A tyrosine on one helix of flavodoxin, flanked by phenylalanines, marks the site considered here. Around it lie a second helix, loop leucines and several acidic side chains. The target is the flavodoxin of a Pseudomonadota bacterium, and the binder is a nanobody of 126 residues.

Target sequence: MARIGIFFGTDTGKTRKVAMQIKKMFDDDLVAKPVNVTRADVEDFMSYDFLILGTPTMGDGLLPGLGADCATENWEEFLPGLRDRDFSGKTIAIFGLGDQVTYPLDFVNAIFYLHEFFETRGARLVGRWPTAGYSFEDSLAVDGGEFLGLALDLDNQANLTEERLNGWLKSISADFGLPL

Starting nanobody: QVQLQESGGGLVQAGGSLRLSCAASGGSKRPYGMAWFRQAPGKAREFAAGIFQNDVFIDYEDSVKGRFTISRDNAKNTMYLQMNSLKPEDTAVYYCAATSDPRGIGSRDPNSYAYWGKGTQVTVSS

Folding the sequences together gives this model.
Amino acid sequence: MARIGIFFGTDTGKTRKVAMQIKKMFDDDLVAKPVNVTRADVEDFMSYDFLILGTPTMGDGLLPGLGADCATENWEEFLPGLRDRDFSGKTIAIFGLGDQVTYPLDFVNAIFYLHEFFETRGARLVGRWPTAGYSFEDSLAVDGGEFLGLALDLDNQANLTEERLNGWLKSISADFGLPL
Amino acid sequence: QVQLQESGGGLVQAGGSLRLSCAASGGSKRPYGMAWFRQAPGKAREFAAGIFQNDVFIDYEDSVKGRFTISRDNAKNTMYLQMNSLKPEDTAVYYCAATSDPRGIGSRDPNSYAYWGKGTQVTVSS
Repeated sequence: MARIGIFFGTDTGKTRKVAMQIKKMFDDDLVAKPVNVTRADVEDFMSYDFLILGTPTMGDGLLPGLGADCATENWEEFLPGLRDRDFSGKTIAIFGLGDQVTYPLDFVNAIFYLHEFFETRGARLVGRWPTAGYSFEDSLAVDGGEFLGLALDLDNQANLTEERLNGWLKSISADFGLPL
Repeated sequence: QVQLQESGGGLVQAGGSLRLSCAASGGSKRPYGMAWFRQAPGKAREFAAGIFQNDVFIDYEDSVKGRFTISRDNAKNTMYLQMNSLKPEDTAVYYCAATSDPRGIGSRDPNSYAYWGKGTQVTVSS
């Protein structure tokens, strides 16, 4: 029914807030209601040709999940159900939340792990984002001087979130068919 | 300090199967990744299979893909390697290895692994 699916993992609710902010910008027939991966269905996930994925990065630079001390299952537990699926013909853009001051060496590393998971399964990854304006020291999510997805820091740069999100959505608008 | 103990090695005829186990203990939490390396006589230690961040990422060396299956039982903190359709070329000492560093996730480089078992011998007769 909707063209675009939004799936997110969240620990403190901040990633959910961003996912809902994206959804509010678009009609229900274009963008589906965001789904928390804790309750996601694999066949529903696979039903979309266009996906926006959201994730926090846990303290050691990990995907969220029980192994990263989350209270409930998350991306870590959902992704194995997708391990043998083919993502050829699917377009994916990723946003990730991190704290570049507290974890300057692992800023938004979860973007890298999602990116690699889907890229190795044939997905077309779009929505790279410049590193200008950030103060982290190192990140696995940086390739060729750009983040592999949108990096957001709601802990230290919350005032920049709206402009970064709007710029990013505009940057992927042609790929996703967004009316921006 | 993570301690690793392999078991399940032995002598088997070509075409046969073995299941290796690696029990992990002594750490404050589960390792971020575990892998099997193997070392044939006169050769360098080489990556065989790895399982990382629970079982989100699983990697196999090309020569074992389709014949070996790596798995993990988190309740027992134990990694397994099911080895089917064994060939004489699979003869080696098999080592369990673990990384405590998330940057070692997905690595085939032995230097990315901080913890090693003593190894278990697998011998495949023709």

Residues are numbered sequentially along each chain, not by an antibody convention. All structures and changes in binding are computed predictions, and none has been checked by experiment. Each trial makes one replacement in the best design so far, called the reference, which is initially the starting nanobody.

The first trial makes the replacement Ile58→Phe in CDR2, where the isoleucine rests against Arg83 of the target. Predicted binding by the variant falls far behind that of the reference. No reliable model of the complex emerges, so new contacts cannot be described. A compact aliphatic group can lie along an arginine side chain, and a rigid ring may be too large for the same space.

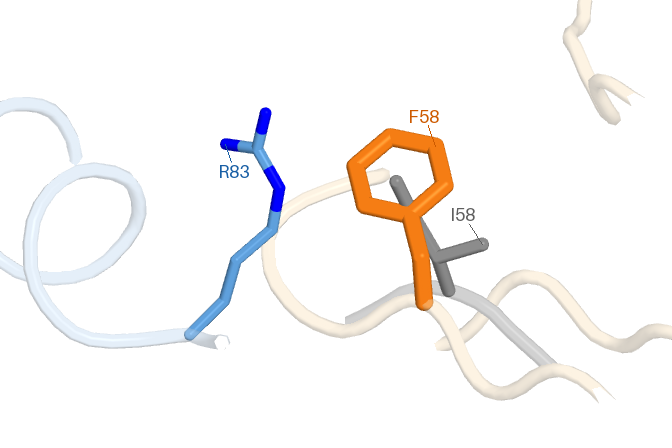
Ile58→Phe beside target Arg83, with the old side chain in gray, the new one in orange and the target in blue. Only one of the repeated predictions is pictured each time, with dashes for its possible hydrogen bonds; the text counts only contacts that most of the models share.

In CDR1, Tyr32 forms a hydrogen bond to the target's Asp60 and lies against both Asp60 and Leu62. The Tyr32→Ile form is expected to grip the target about as tightly as the reference, which stays in place. Isoleucine keeps the contact with Leu62 and gives up Asp60. In this background, nonpolar contact with the leucine appears to be sufficient.

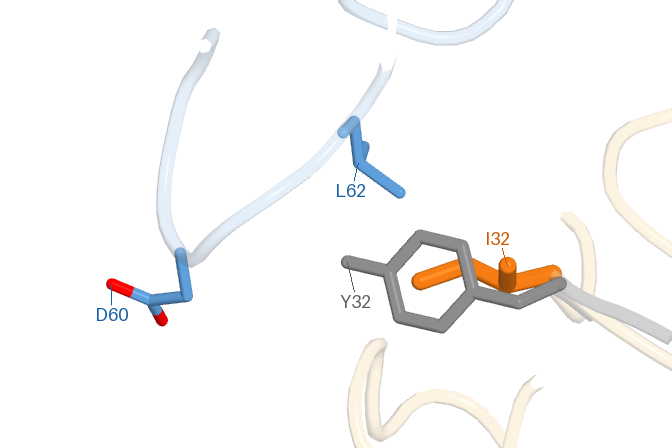
Tyr32→Ile with Asp60 and Leu62 of the target.

Gln53→Gly removes a CDR2 side chain that touches target Leu62, Leu63 and Glu76 and donates a hydrogen bond to the Leu63 backbone. The prediction amounts to a setback. The variant's placement is uncertain, but glycine can supply neither the surface nor the amide of glutamine, and their loss is a plausible cause.

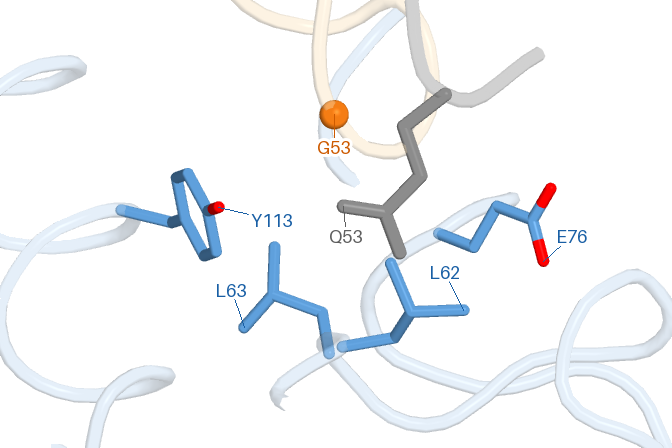
Gln53→Gly with target Leu62, Leu63, Glu76 and Tyr113.

Val56, also in CDR2, sits among Glu76, Leu79, Pro80 and Phe117, between two target helices. Bearing Val56→Ile, the nanobody is predicted to bind less strongly. Its docking is left unresolved. Since the replacement adds only a methylene group, the result suggests that valine already fills the available room.

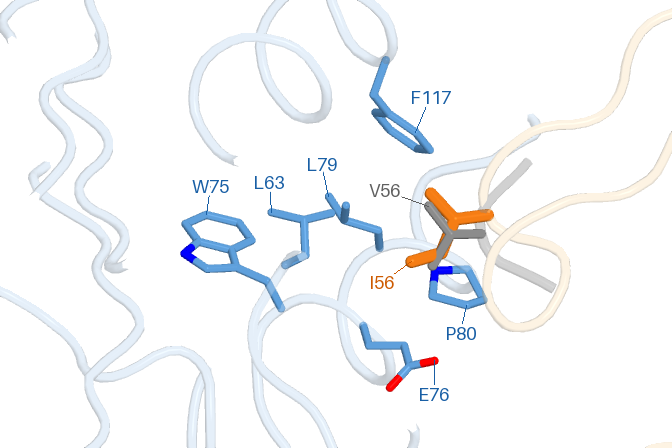
Val56→Ile among target Leu63, Trp75, Glu76, Leu79, Pro80 and Phe117.

Gln53→Arg returns to the glutamine that lies against the target's Leu62, Leu63 and Glu76. Relative to the reference, this variant is probably a much weaker binder. No trustworthy arrangement is found, although arginine might in principle pair with Glu76. Taken with the glycine result, this suggests that the position suits a neutral, polar side chain of moderate length.

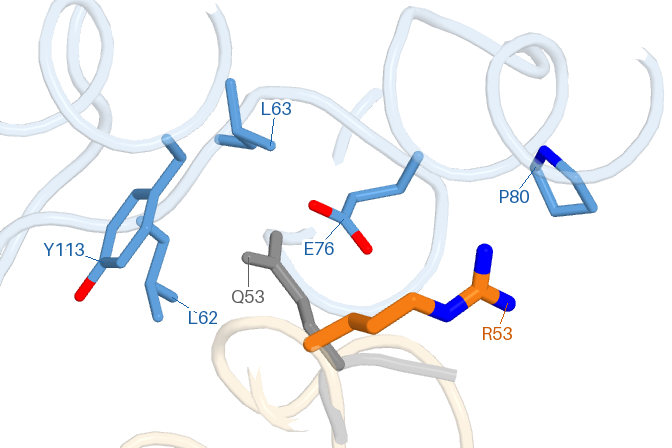
Gln53→Arg with target Leu62, Leu63, Glu76, Pro80 and Tyr113.

The next trial is Asp55→Gly in CDR2. The aspartate leans on target Pro80, and its backbone forms a hydrogen bond with Arg83. Computed binding by the variant trails that of the reference by a wide margin, and the complex cannot be modelled with confidence. Glycine retains the backbone atoms needed for that bond, but its flexibility may loosen the turn that presents them.

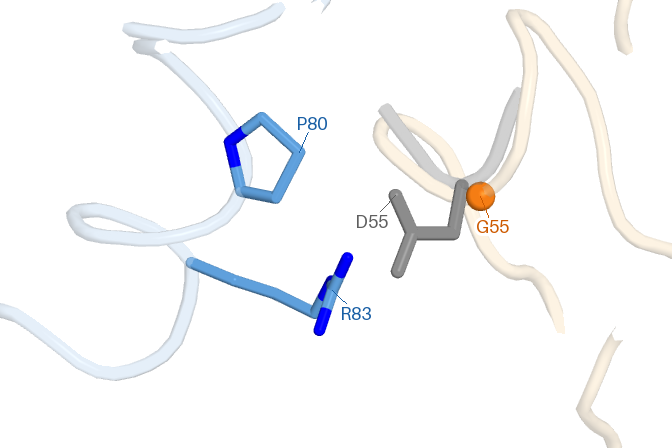
Asp55→Gly near target Pro80 and Arg83, with the variant superposed on the reference pose.

The neighbouring Asn54 is in contact with Glu76 of the target. The Asn54→Pro form is expected to hold the target less tightly. Its position on the target is ill defined. Proline removes the side-chain amide and the backbone NH while restricting the chain's geometry, and any of these changes could disturb CDR2.

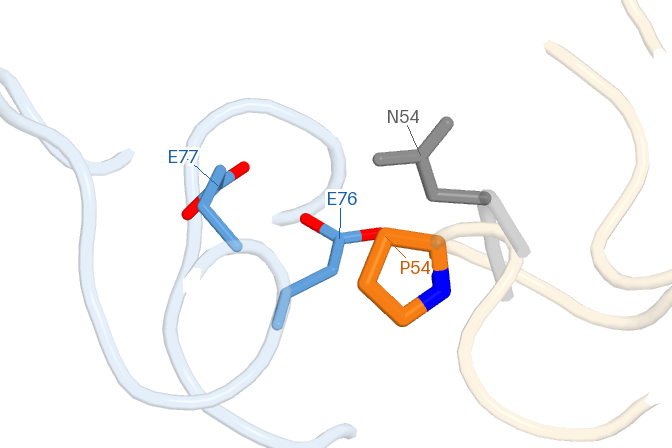
Asn54→Pro near target Glu76 and Glu77, with the variant superposed on the reference pose.

In CDR3, Arg103 forms salt bridges with target Asp106 and Asp138 and a hydrogen bond to the backbone of the target's Leu105. For Arg103→Gly, the computed result is a loss of binding strength. No dependable structure accompanies it, but the likely reason is that an acidic patch is deprived of its positively charged partner.

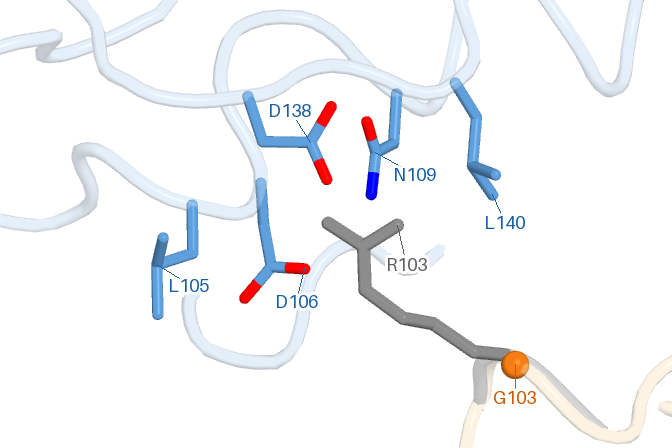
Arg103→Gly near target Leu105, Asp106, Asn109, Asp138 and Leu140, with the variant superposed on the reference pose.

Asp55→Asn exchanges a carboxylate for an amide at the CDR2 residue that meets target Pro80 and Arg83. With this replacement the nanobody is predicted to bind far more strongly, and the variant becomes the reference. Asn55 keeps the backbone hydrogen bond to Arg83 but no longer leans on Pro80. Binder Gln53 moves from Leu63 to the target's Tyr113, gaining a hydrogen bond there, while Val56 takes up contact with Leu63. In CDR3, Pro102 leaves target Leu62, and Arg103 loses its bond to the target backbone. Removing a negative charge probably helps against this acidic protein. Glycine removes that charge too, so a side chain of the original shape seems to be needed as well.

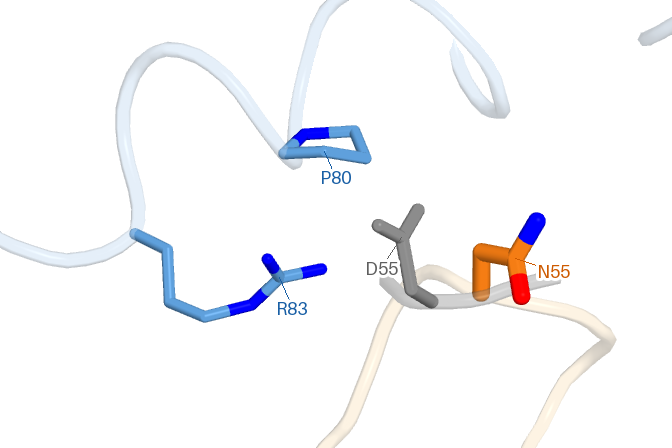
Asp55→Asn with Pro80 and Arg83 of the target.

Tyr32→Phe takes the hydroxyl from the CDR1 ring, which in the new reference lies against target Asp60 and Leu62. The variant is probably the weaker binder of the two. Phe32 touches only Leu62. Binder Gln53 abandons Tyr113 for Leu63 and Glu76, and Val56 loses Leu63, so part of the preceding rearrangement is undone. That shift may account for the decline better than the loss of Asp60, which isoleucine tolerated in the starting background.

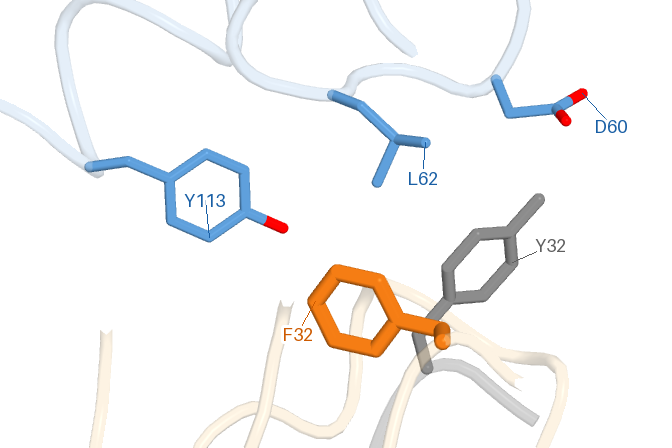
Tyr32→Phe with target Asp60, Leu62 and Tyr113.

The CDR3 replacement Ile105→Leu concerns a side chain that now rests on Phe112, Tyr113 and Glu116 along a target helix. Predicted binding by the variant surpasses that of the reference, and it is carried forward together with Asn55. Leucine touches the same residues, and binder Tyr32 gains contact with target Gly67. The local contacts do not explain the gain, though branching farther from the backbone may let leucine fit the helix more closely.

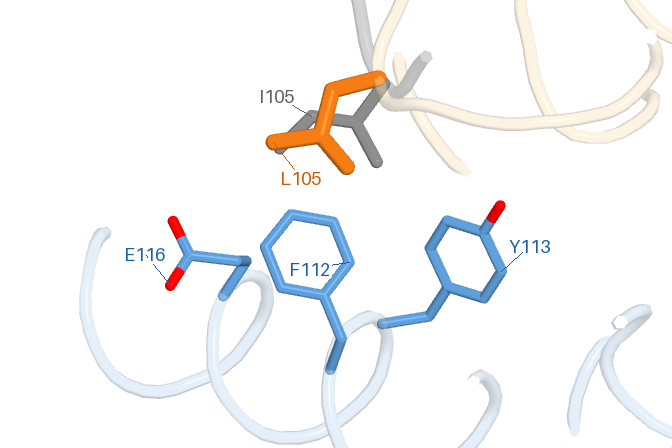
Ile105→Leu against target Phe112, Tyr113 and Glu116.

Phe57 of CDR2 sets its ring against the target's Tyr113 and Phe117. The Phe57→Ser form is expected to grip the target much less tightly. The modelling settles on no convincing complex. A small, polar serine cannot cover these aromatic side chains, and the size of the effect suggests that this cluster is central to the interface.

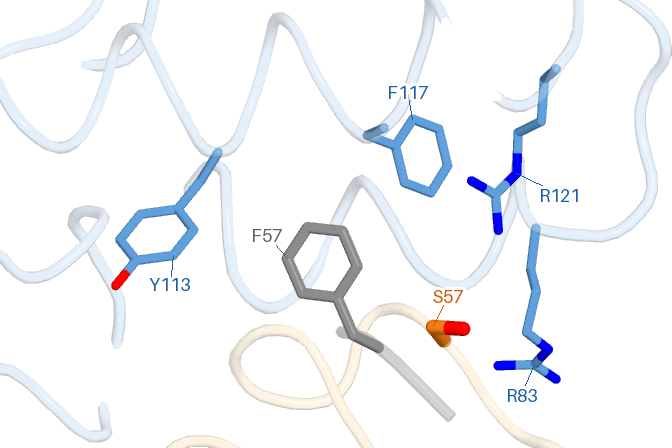
Phe57→Ser with target Arg83, Tyr113, Phe117 and Arg121.

Tyr32→Phe is now tried in the reference carrying Asn55 and Leu105. Here the tyrosine touches target Leu62 and Gly67 and forms hydrogen bonds to the backbone of Gly67 and Ala68. The predicted outcome is again a setback. Phe32 leaves that loop for Tyr113, while binder Lys29 settles against Asp60 and Gln53 against Leu63. Gln53 and Gly104 lose their hydrogen bonds to Tyr113, and Arg103 loses its salt bridge to Asp106. The hydroxyl may help to position the ring, since in both phenylalanine variants its absence accompanies the departure of the Gln53 bond to Tyr113.

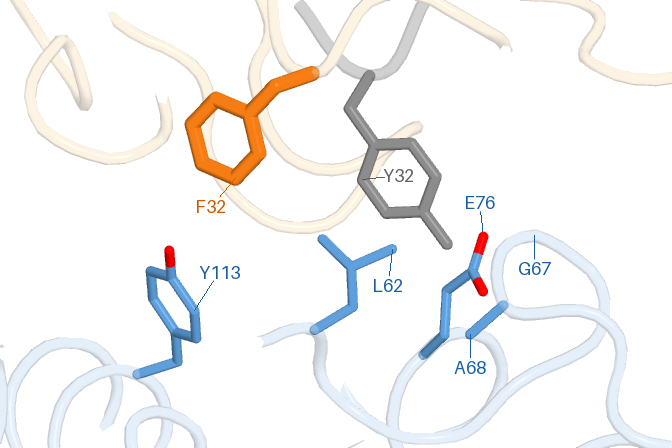
Tyr32→Phe with target Leu62, Gly67, Ala68, Glu76 and Tyr113.

Ile58→Trp places an indole where the CDR2 isoleucine still meets Arg83 of the target. Carrying it, the nanobody is computed to bind far less strongly. As with phenylalanine, no credible bound structure is obtained. Aromatic rings often stack well on arginine, but both results point to too little room, or a need for the branched isoleucine shape, at this position.

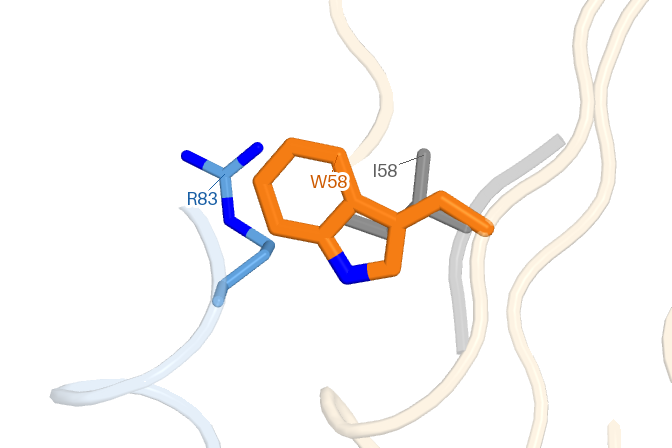
Ile58→Trp beside Arg83 of the target.

Gly104→Ala adds a methyl group to the CDR3 residue whose backbone forms a hydrogen bond with target Tyr113. Compared with the reference, the variant is likely to be the weaker binder. Ala104 makes no persistent contact with the target, and the backbone bond to Tyr113 passes to binder Pro102. Gln53 shifts from Tyr113 to Leu63, and Tyr32 no longer lies against Gly67. Glycine probably allows a loop shape or closeness of approach that alanine hinders.

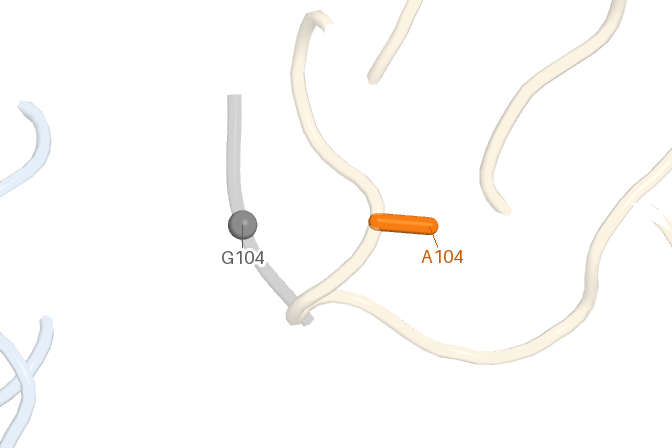
Gly104→Ala, with the reference superposed on the variant's pose and no target residue close enough to be drawn.

Leu105→Tyr enlarges the binder side chain that covers target Phe112, Tyr113 and Glu116. Modelled binding by the variant lags far behind that of the reference. Tyr105 keeps Phe112 and Tyr113 but loses Glu116. The backbone bond to Tyr113 again passes from binder Gly104 to Pro102, and Tyr32 loses its close contact with Gly67. The ring seems to displace CDR3 from a surface better suited to a medium-sized aliphatic group.

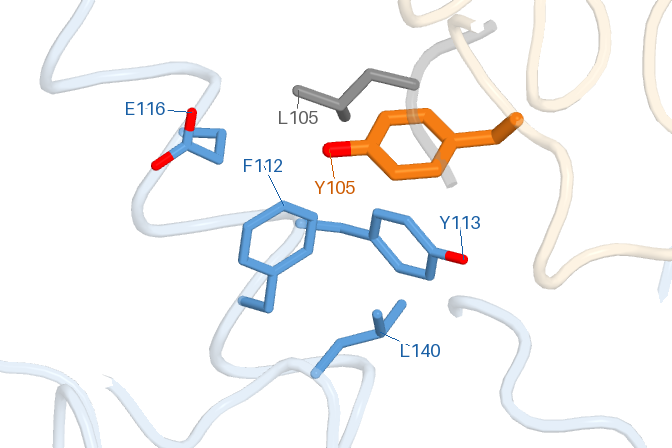
Leu105→Tyr with target Phe112, Tyr113, Glu116 and Leu140.

The best design overall therefore carries Asp55→Asn and Ile105→Leu. It is predicted to bind far more strongly than the starting nanobody, and its interface is modelled with confidence.

Final nanobody: QVQLQESGGGLVQAGGSLRLSCAASGGSKRPYGMAWFRQAPGKAREFAAGIFQNNVFIDYEDSVKGRFTISRDNAKNTMYLQMNSLKPEDTAVYYCAATSDPRGLGSRDPNSYAYWGKGTQVTVSS

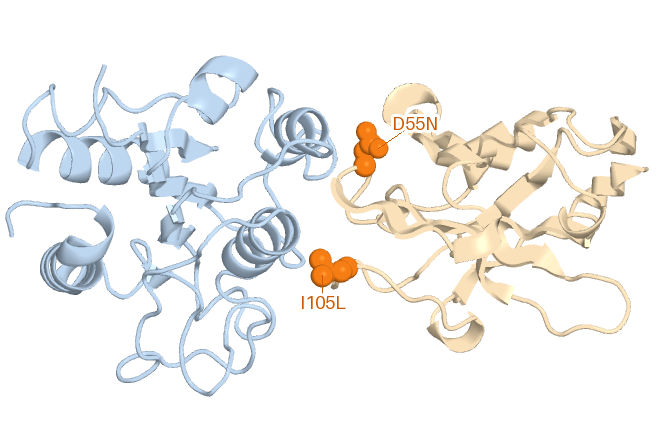
The final complex, with the target in pale blue, the nanobody in pale orange and the side chains that differ from the start as orange spheres.

The predictions favor a binder organized around the target's Tyr113. On the nanobody, this means an aromatic Phe57 against Tyr113 and Phe117, an aliphatic Leu105 along Phe112, Tyr113 and Glu116, and hydrogen bonds to Tyr113 from Gln53 and the backbone of Gly104. A small Val56 fits between the helices, Asn54 bonds to target Glu76, and the neutral Asn55 and compact Ile58 meet target Arg83. At the margins, binder Lys29 and Arg103 pair with Asp60 and Asp106, although only the arginine is tested. Tyr32 reaches the target backbone at Gly67 and Ala68, and is preferred to phenylalanine once Asn55 is present.

The same predictions argue against extra bulk at binder positions 56, 58, 104 and 105, a negative charge at 55, arginine at 53 and proline at 54. They also disfavor stripping away the side chains at 53, 55, 57 and 103. What this surface appears to reward is a close fit of shape and charge, refined by replacements that leave side-chain size nearly unchanged.